Nanobody variants against a DUF2442 domain-containing protein

The target was a DUF2442 domain-containing protein from Gammaproteobacteria, with the sequence: MTARLIAAWPLERYQIWLAYADGTEGAVDLEDQLAPWSLEPLRDLREFRRLKLDRGQNLLVWPNGIELDPTVLHREIKLRRRRKRVGFR

The starting nanobody, numbered sequentially along its chain, was: QVQLVESGGGLVQAGGSLRLSCAASRRDVSNYAMAWFRQAPGKEREFVAKIMPFSGGTTYGDSVKGRFTISRDNAEYLVYLQMDSLKPEDTAVYYCAANSGVIVTNSPDQYDYWGQGTQVTVSS

Predicted structure:
């Protein structure tokens, strides 16, 4: 089932907190995802913090058509919590 | 390794319609954002449309919004571009592309896999 995101907000640096309708929540760090040239604007933390939740499409969005499908991250958070909380940030 | 193959291009009169198809060689492409880009001679590659893997959210370039529709059939590993109300300005080679990463953009450099392209020619 597609994981519906109900809240997202920036933490320190390139981390974001995600909360899903099924009660799953956790932080993810997107720093390693920002290497491509087209993502250079998001390396400015002021721009990175402009993320928004598009509830109608269930997407995280930034200006200029930069998007993230939160279902990818929901599976990552669930897998990390099931395997053990030690080592997860 | 993902291979993408476009089909459905051809010659069409202005006002007409075409449907492009993009076939993927692997089933895990159903987890990728898929996009169409186009390139006219002497121009840079232009974003046309993208579809997100799980939400199904779609985005269109300003020049095609309202006329083109992207869709996907994950059971058959197919992505479509329905092109209606075609104009001579839509003449280009159309490319299918896939992004296996987490963050998706409208820029070509974000896409890891590309097809060879299919020519669309719209006559006036």
């Amino acid at each position: 089932m597609t994981a519906r995101l109900i809240a997202a907000w920036p933490l320190e640096r390139y981390q974001i907190w995600l909360a899903y309708a099924d009660g799953t929540e956790g932080a993810v760090d997107l720093e390693d995802q920002l290497a491509p040239w087209s993502l250079e604007p998001l390396r400015d933390l002021r721009e990175f913090r402009r993320l928004k939740l598009d509830r109608g499409q269930n997407l995280l969005v930034w200006p200029n058509g930069i998007e993230l499908d939160p279902t990818v991250l929901h599976r990552e958070i669930k897998l990390r919590r099931r395997r053990k909380r030690v080592g997860f940030r | 390794q993902v291979q993408l193959v476009e089909s459905g291009g051809g010659l069409v009169q202005a006002g007409g319609s075409l449907r492009l198809s993009c076939a993927a060689s692997r089933r895990d492409v159903s987890n990728y954002a898929m996009a169409w880009f186009r390139q006219a001679p002497g121009k840079e590659r232009e974003f046309v449309a993208k579809i997100m893997p799980f939400s199904g959210g779609t985005t269109y370039g300003d020049s095609v919004k309202g006329r083109f529709t992207i869709s996907r059939d994950n059971a058959e590993y197919l992505v479509y571009l329905q092109m209606d109300s075609l104009k001579p300005e839509d003449t280009a080679v159309y490319y299918c592309a896939a992004n296996s990463g987490v963050i998706v953009t409208n820029s070509p450099d974000q896409y890891d896999y590309w097809g060879q392209g299919t020519q669309v020619t719209v006559s006036s």

All structures and binding effects below were computed, and none was measured.

The first variant was Met52His/Ile103Leu/Thr105Ser. Met52 in CDR2 had packed against target Leu59 and Glu67 through Asp69, while in CDR3 Ile103 had touched target Gln33 and Leu39, and Thr105 target Leu39 and Ile66. The predicted effect was positive, and this became the parent sequence. His52 gave up target Leu68 but hydrogen-bonded to Glu67, Leu103 extended to target Trp62, Ile66 and Leu68, and Ser105 made only glancing contact. The added hydrogen bond and fuller hydrophobic packing may both have helped.

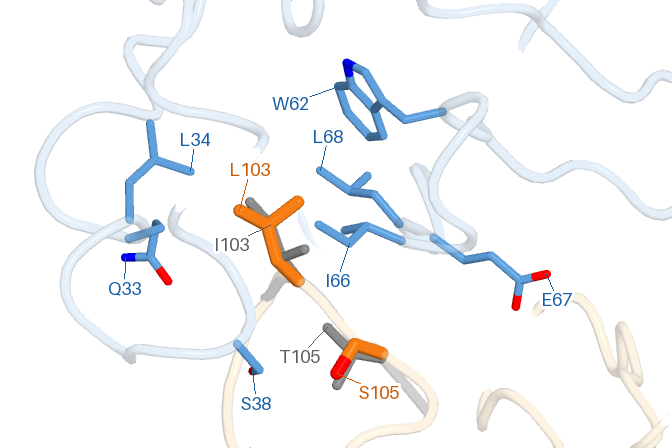
Ile103Leu/Thr105Ser near target Trp62, Ile66 and Leu68, with old side chains gray, new ones orange and target residues blue. Only one of the repeated predictions is pictured each time, with dashes for its possible hydrogen bonds; the description keeps to bonds found in a majority of the models.

His52Met/Phe54Arg/Val102Leu altered the histidine bonded to target Glu67, a CDR2 phenylalanine on target Asp69, Thr71 and Val72, and a CDR3 valine on target Gln33, Leu68 and Leu73. It was predicted to impair binding. Met52 lacked the hydrogen bond and Arg54 packed only on target Thr71. These losses perhaps outweighed Leu102's new contact with target Val72 and backbone hydrogen bond to Gln33.

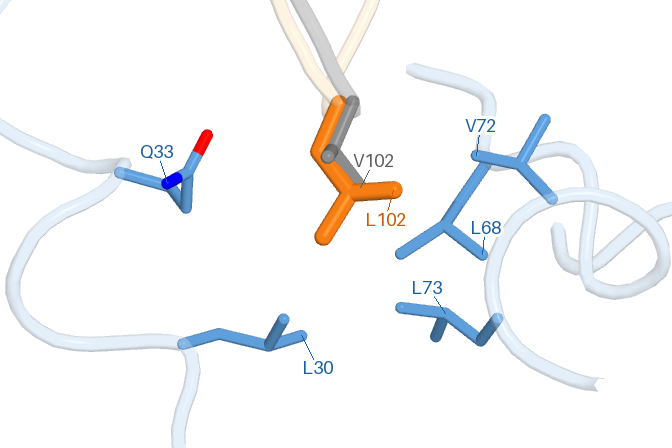
Val102Leu beside target Gln33, Leu68, Val72 and Leu73.

Phe54Gln/Val102Leu/Ser107Ile revisited the same phenylalanine and valine, along with a CDR3 serine that had only brushed target Ser38. Predicted binding improved, and all three changes were carried forward. Gln54 preserved packing on target Thr71 and Val72, Leu102 bonded to Gln33 through its backbone, and Ile107 settled against target Trp37 and Ser38. The new nonpolar contact may have offset hydrogen bonds lost by binder Ser55 and Asp109.

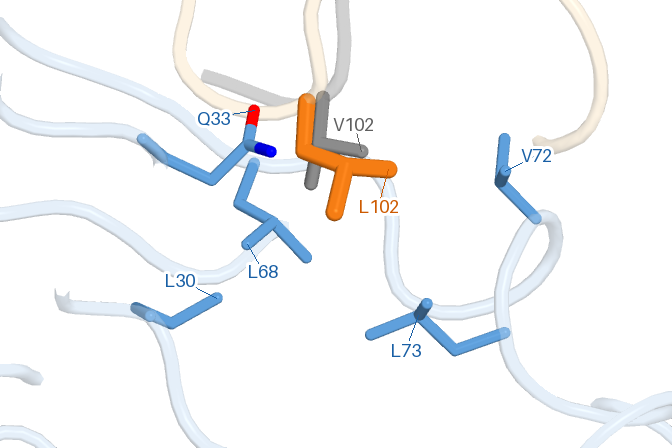
Val102Leu with target Gln33, Leu68 and Leu73.

Next came Ser55Ala/Gly57Arg/Leu102Gly. In CDR2, Ser55 had hydrogen-bonded to target Asp69 through both side chain and backbone, and Gly57 had grazed target Gln57 and Leu59. Leu102 had rested on target Gln33 and Leu73. The predicted effect was strongly negative, and no reliable complex emerged. Removing the serine hydroxyl, stripping away the leucine side chain or crowding the glycine position could each have been responsible.

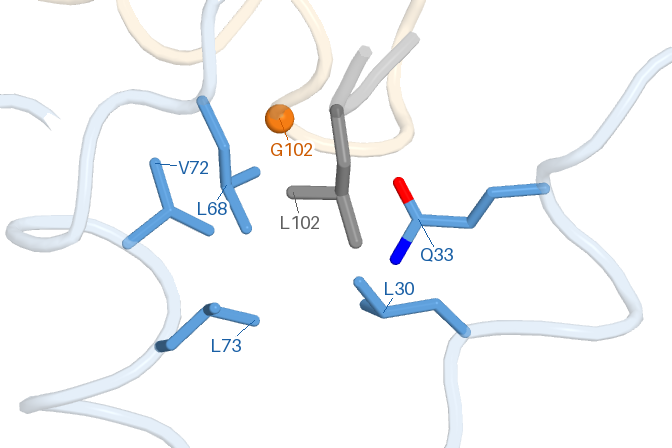
Leu102Gly near target Gln33, Val72 and Leu73.

Thr58Phe/Leu103Val/Ser105Tyr replaced a CDR2 threonine whose backbone bonded to target Gln57, the leucine among target Leu39, Trp62, Ile66 and Leu68, and the serine skimming target Gly65 and Ile66. This was predicted to impair binding severely. The binding mode was too uncertain to read, but valine may be too short for the hydrophobic patch, and tyrosine too bulky at 105.

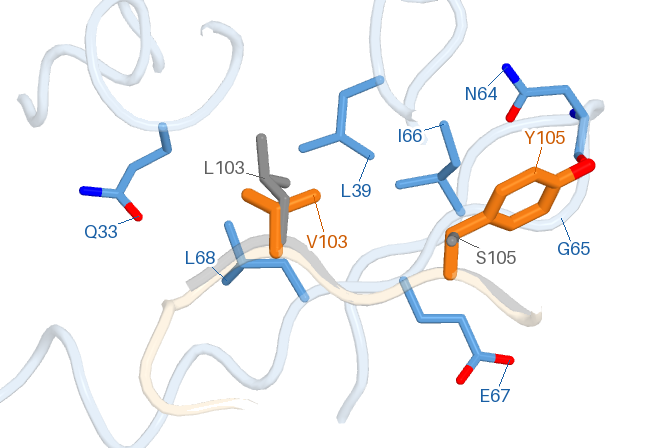
Leu103Val/Ser105Tyr near target Leu39, Ile66 and Leu68.

In Lys50Asn/Val104Tyr/Gln110Met, the original CDR2 lysine had formed a salt bridge with target Glu67. In CDR3, Val104 had paired backbone to backbone with that same strand residue, and Gln110 had lain against target Ser38 and Leu39. The effect on predicted binding was sharply negative, with no dependable placement of the nanobody. Asparagine cannot supply a positive charge to the glutamate, which was one plausible cause.

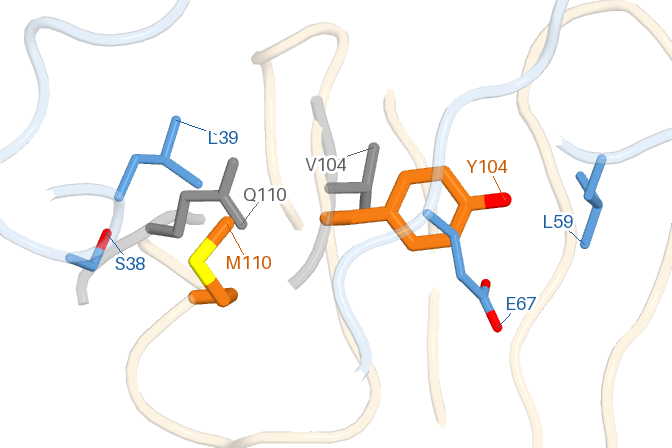
Val104Tyr/Gln110Met beside target Ser38, Leu39 and Glu67.

Pro53Arg/Ser55Glu/Leu102Phe changed two CDR2 residues that had contacted target Asp69, plus the leucine on target Gln33 and Leu73. A large negative effect was predicted. Arg53 and Phe102 both reached target Val72, but Glu55 found no stable partner, and binder Gln54 lost its hold on target Asp69, Thr71 and Val72. A carboxylate placed beside the aspartate probably repelled it, and losing proline may have loosened the loop.

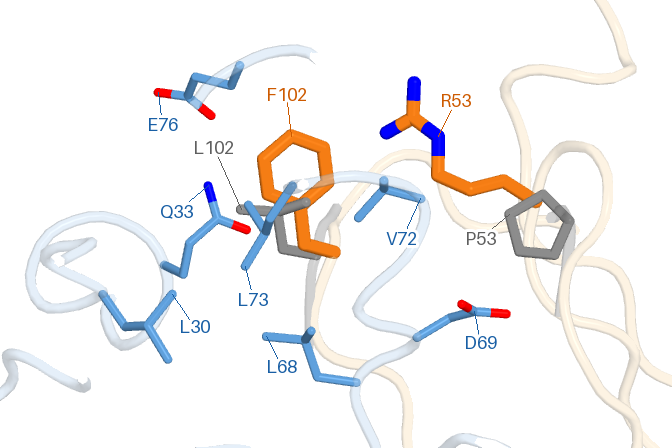
Leu102Phe/Pro53Arg near target Gln33, Asp69, Val72 and Leu73.

Leu102Val/Leu103Phe/Ser105Thr lay wholly in CDR3, where the leucines had covered target Gln33, Leu73 and the patch around Trp62, and the serine had sat loosely by Ile66. The variant was predicted to impair binding. Phe103 reached further, to target Leu30, Leu34 and Leu42, and Thr105 packed on Ile66. However, Val102 lacked the bond to target Gln33 and the contact with Leu73, and binder Gln110 left target Leu39. The larger ring may have been accommodated at its neighbors' expense.

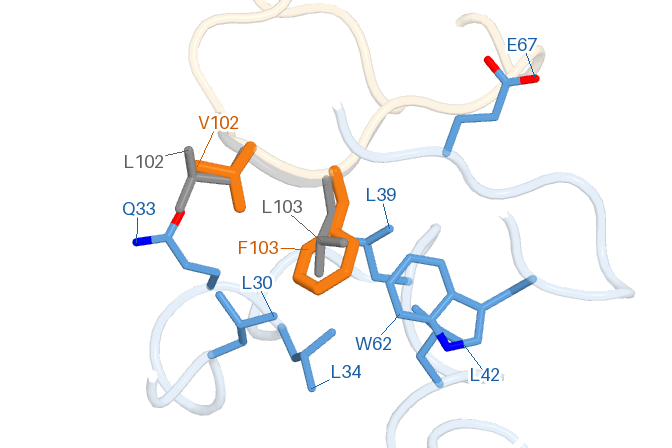
Leu103Phe/Leu102Val among target Gln33, Leu34, Leu42 and Trp62.

Ser55Thr/Thr59Ile/Leu102Ile involved the serine bonded to target Asp69, a CDR2 threonine hydrogen-bonded to target Glu67, and the leucine on Gln33 and Leu73. Its predicted effect was very negative, and the complex could not be modelled with confidence. Isoleucine at 59 has no hydroxyl for the glutamate, and branching close to the backbone may have fitted poorly at 55 or 102.

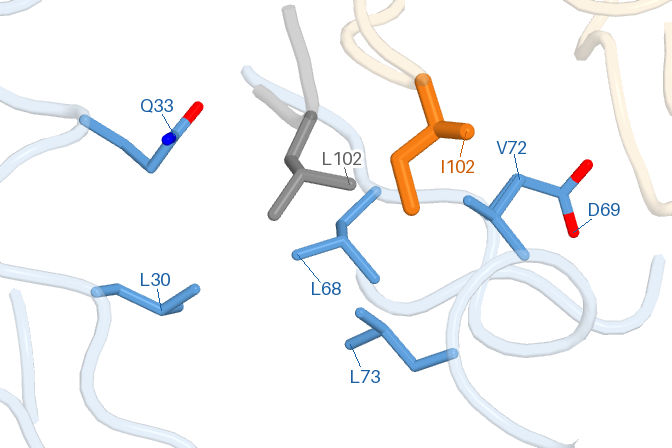
Leu102Ile, laid onto the parent sequence's pose, near target Gln33, Leu68 and Leu73.

Ser55Gln/Val104Ala/Ser105Asn replaced residues that had bonded to target Asp69, paired with the Glu67 backbone and lightly touched Ser38, respectively. Binding was predicted to be greatly impaired. Ala104 kept the backbone pairing, and binder Asn105 and Asp109 gained hydrogen bonds to target Ser38. Gln55, though, touched target Thr2 instead of Asp69, and binder Gln54 also lost its bond to that aspartate. The site appeared to need a short side chain at 55.

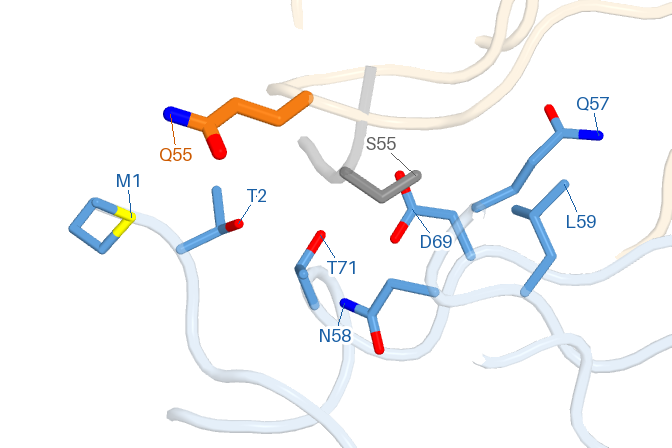
Ser55Gln with target Thr2, Asn58 and Asp69.

The following variant, Leu102Ile/Leu103Phe/Asp109Tyr, altered the leucines on target Gln33 and the Trp62 patch, and a CDR3 aspartate hydrogen-bonded to target Trp37. The predicted effect was markedly negative. Phe103 again spread to target Leu34 and Leu42, and Tyr109 packed on Trp37 and Ser38 without the hydrogen bond. Ile102 lost the bond to target Gln33, while binder Pro53 and Gln54 lost contacts with target Asp69. Extra bulk in CDR3 may have shifted CDR2 out of place.

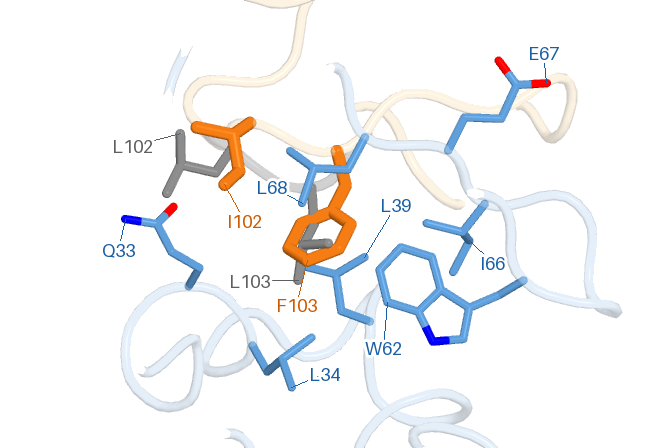
Leu103Phe/Leu102Ile near target Gln33, Leu39, Trp62 and Leu68.

Before Thr59Asn/Gly101Asn/Asp109Leu, the threonine had bonded to target Glu67, the CDR3 glycine had lain just within reach of target Gln33, and the aspartate had bonded to Trp37. The prediction was negative. Asn101 gained a hydrogen bond to the target Gln33 backbone, but Asn59 only grazed Glu67 and Leu109 made no lasting contact. The new bond apparently did not make up for those removed.

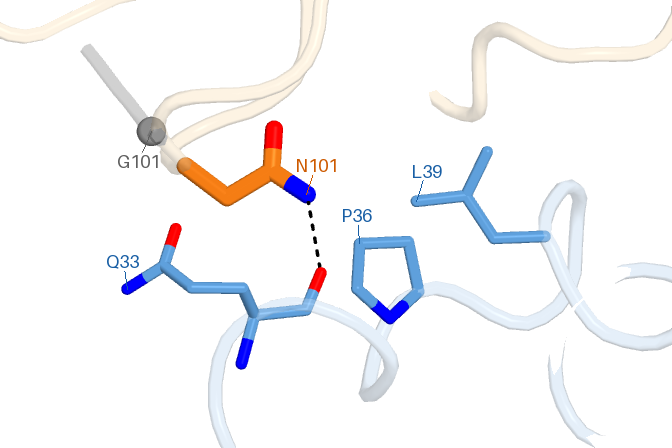
Gly101Asn beside target Gln33, Pro36 and Leu39.

Leu102Asn/Leu103Val/Asp109Asn returned to the leucines lying across target Leu73, Trp62 and Leu68, and to the aspartate at target Trp37. It was predicted to impair binding heavily and yielded no trustworthy structure. A polar residue at 102 and a shorter one at 103 would probably cover this hydrophobic surface poorly.

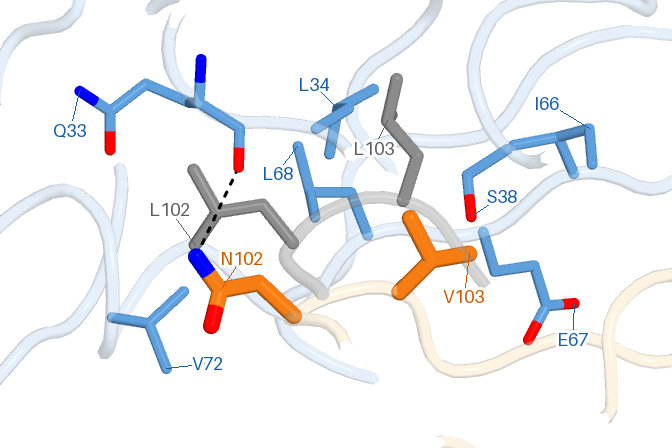
Leu103Val/Leu102Asn near target Gln33, Ile66 and Leu68.

In Thr58Gln/Thr59Ser/Tyr111Phe, the threonines had hydrogen-bonded to target Gln57 and Glu67, and the CDR3 tyrosine had made no regular contact. These changes were predicted to improve binding and entered the parent sequence. Gln58 and Ser59 kept both bonds, Phe111 stayed clear of the target, and binder Leu102 lost its backbone bond to target Gln33. The contacts did not explain the gain.

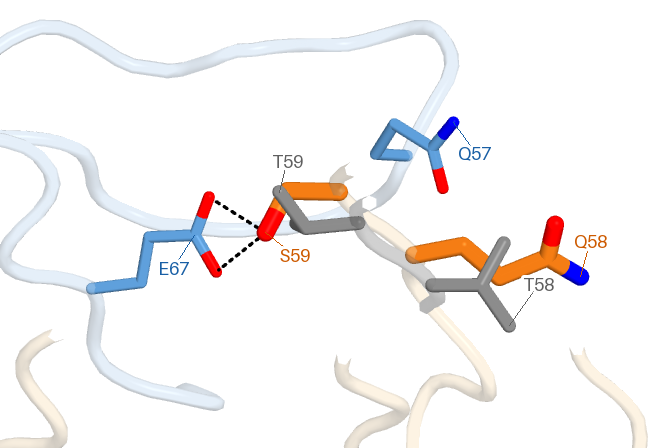
Thr58Gln/Thr59Ser with target Gln57 and Glu67.

Ser59Val/Val104Ala/Asp109Leu replaced the two residues bonded to target Glu67 by side chain and backbone, respectively, and an aspartate that now only brushed target Trp37. The predicted effect was strongly negative, leaving the binding mode unresolved. As with isoleucine and asparagine earlier, position 59 lacked a hydroxyl, a likely liability, although the smaller side chain at 104 may also have mattered.

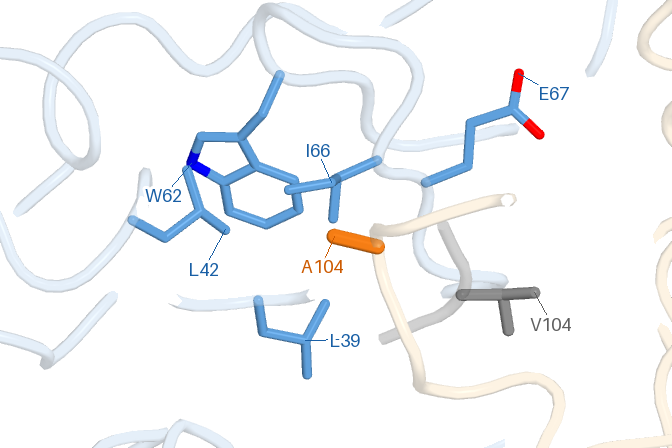
Val104Ala, laid onto the parent sequence's pose, near target Ile66 and Glu67.

His52Met/Gln54Arg/Ser55Thr fell within CDR2, where the histidine had bonded to target Glu67 and the other two residues to Asp69. Predicted binding was badly impaired. All those hydrogen bonds disappeared, leaving Met52 on target Leu59, Glu67 and Leu68, Arg54 against Asp69, and Thr55 on Asn58 and Leu59. Threonine retains a hydroxyl, so the loop's precise fit probably mattered as well as its chemistry.

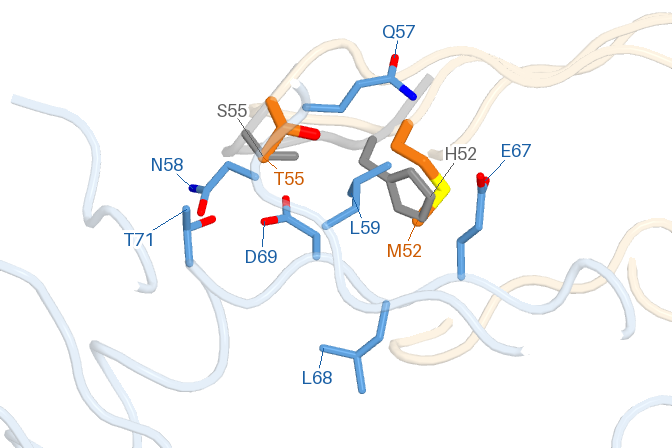
Ser55Thr/Met52His site, showing the Ser55Thr/His52Met changes near target Leu59, Glu67 and Asp69.

The best design overall came from the Thr58Gln/Thr59Ser/Tyr111Phe variant and also carried Met52His/Phe54Gln/Val102Leu/Ile103Leu/Thr105Ser/Ser107Ile. It had a confidently modelled interface and was predicted to bind far better than the starting nanobody. Its sequence was: QVQLVESGGGLVQAGGSLRLSCAASRRDVSNYAMAWFRQAPGKEREFVAKIHPQSGGQSYGDSVKGRFTISRDNAEYLVYLQMDSLKPEDTAVYYCAANSGLLVSNIPDQFDYWGQGTQVTVSS

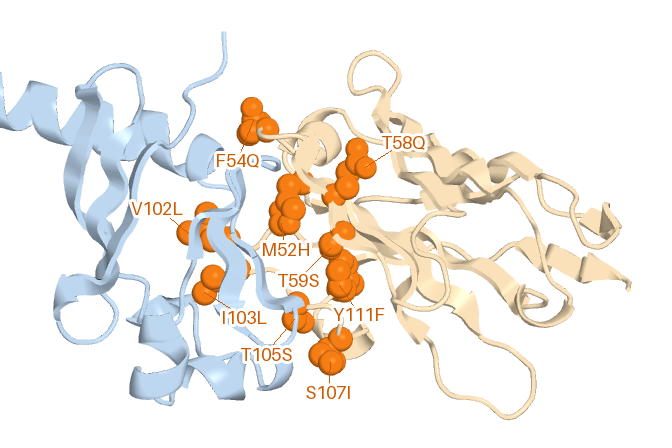
The whole final complex, with the target pale blue, the binder pale orange and side chains that differ from the start as orange spheres.

Because changes came in groups, no single one was isolated. Taken together, the predictions favor a polar CDR2 gripping the target's acidic residues. Target Glu67 takes a positive charge from binder Lys50, hydrogen bonds from His52 and a small hydroxyl side chain at 59, and backbone pairing from Val104. Target Asp69 takes bonds from Ser55 and the backbone of Gln54. In CDR3, the predictions favor medium-sized hydrophobic side chains: Leu102 on target Gln33, Leu68, Val72 and Leu73, Leu103 on target Leu39, Trp62, Ile66 and Leu68, and Ile107 on target Trp37 and Ser38. They argue against replacing Ser55, removing the hydroxyl at 59, putting arginine at 54, shrinking or enlarging the two leucines, and adding contacts at the cost of the bonds to target Glu67 and Asp69.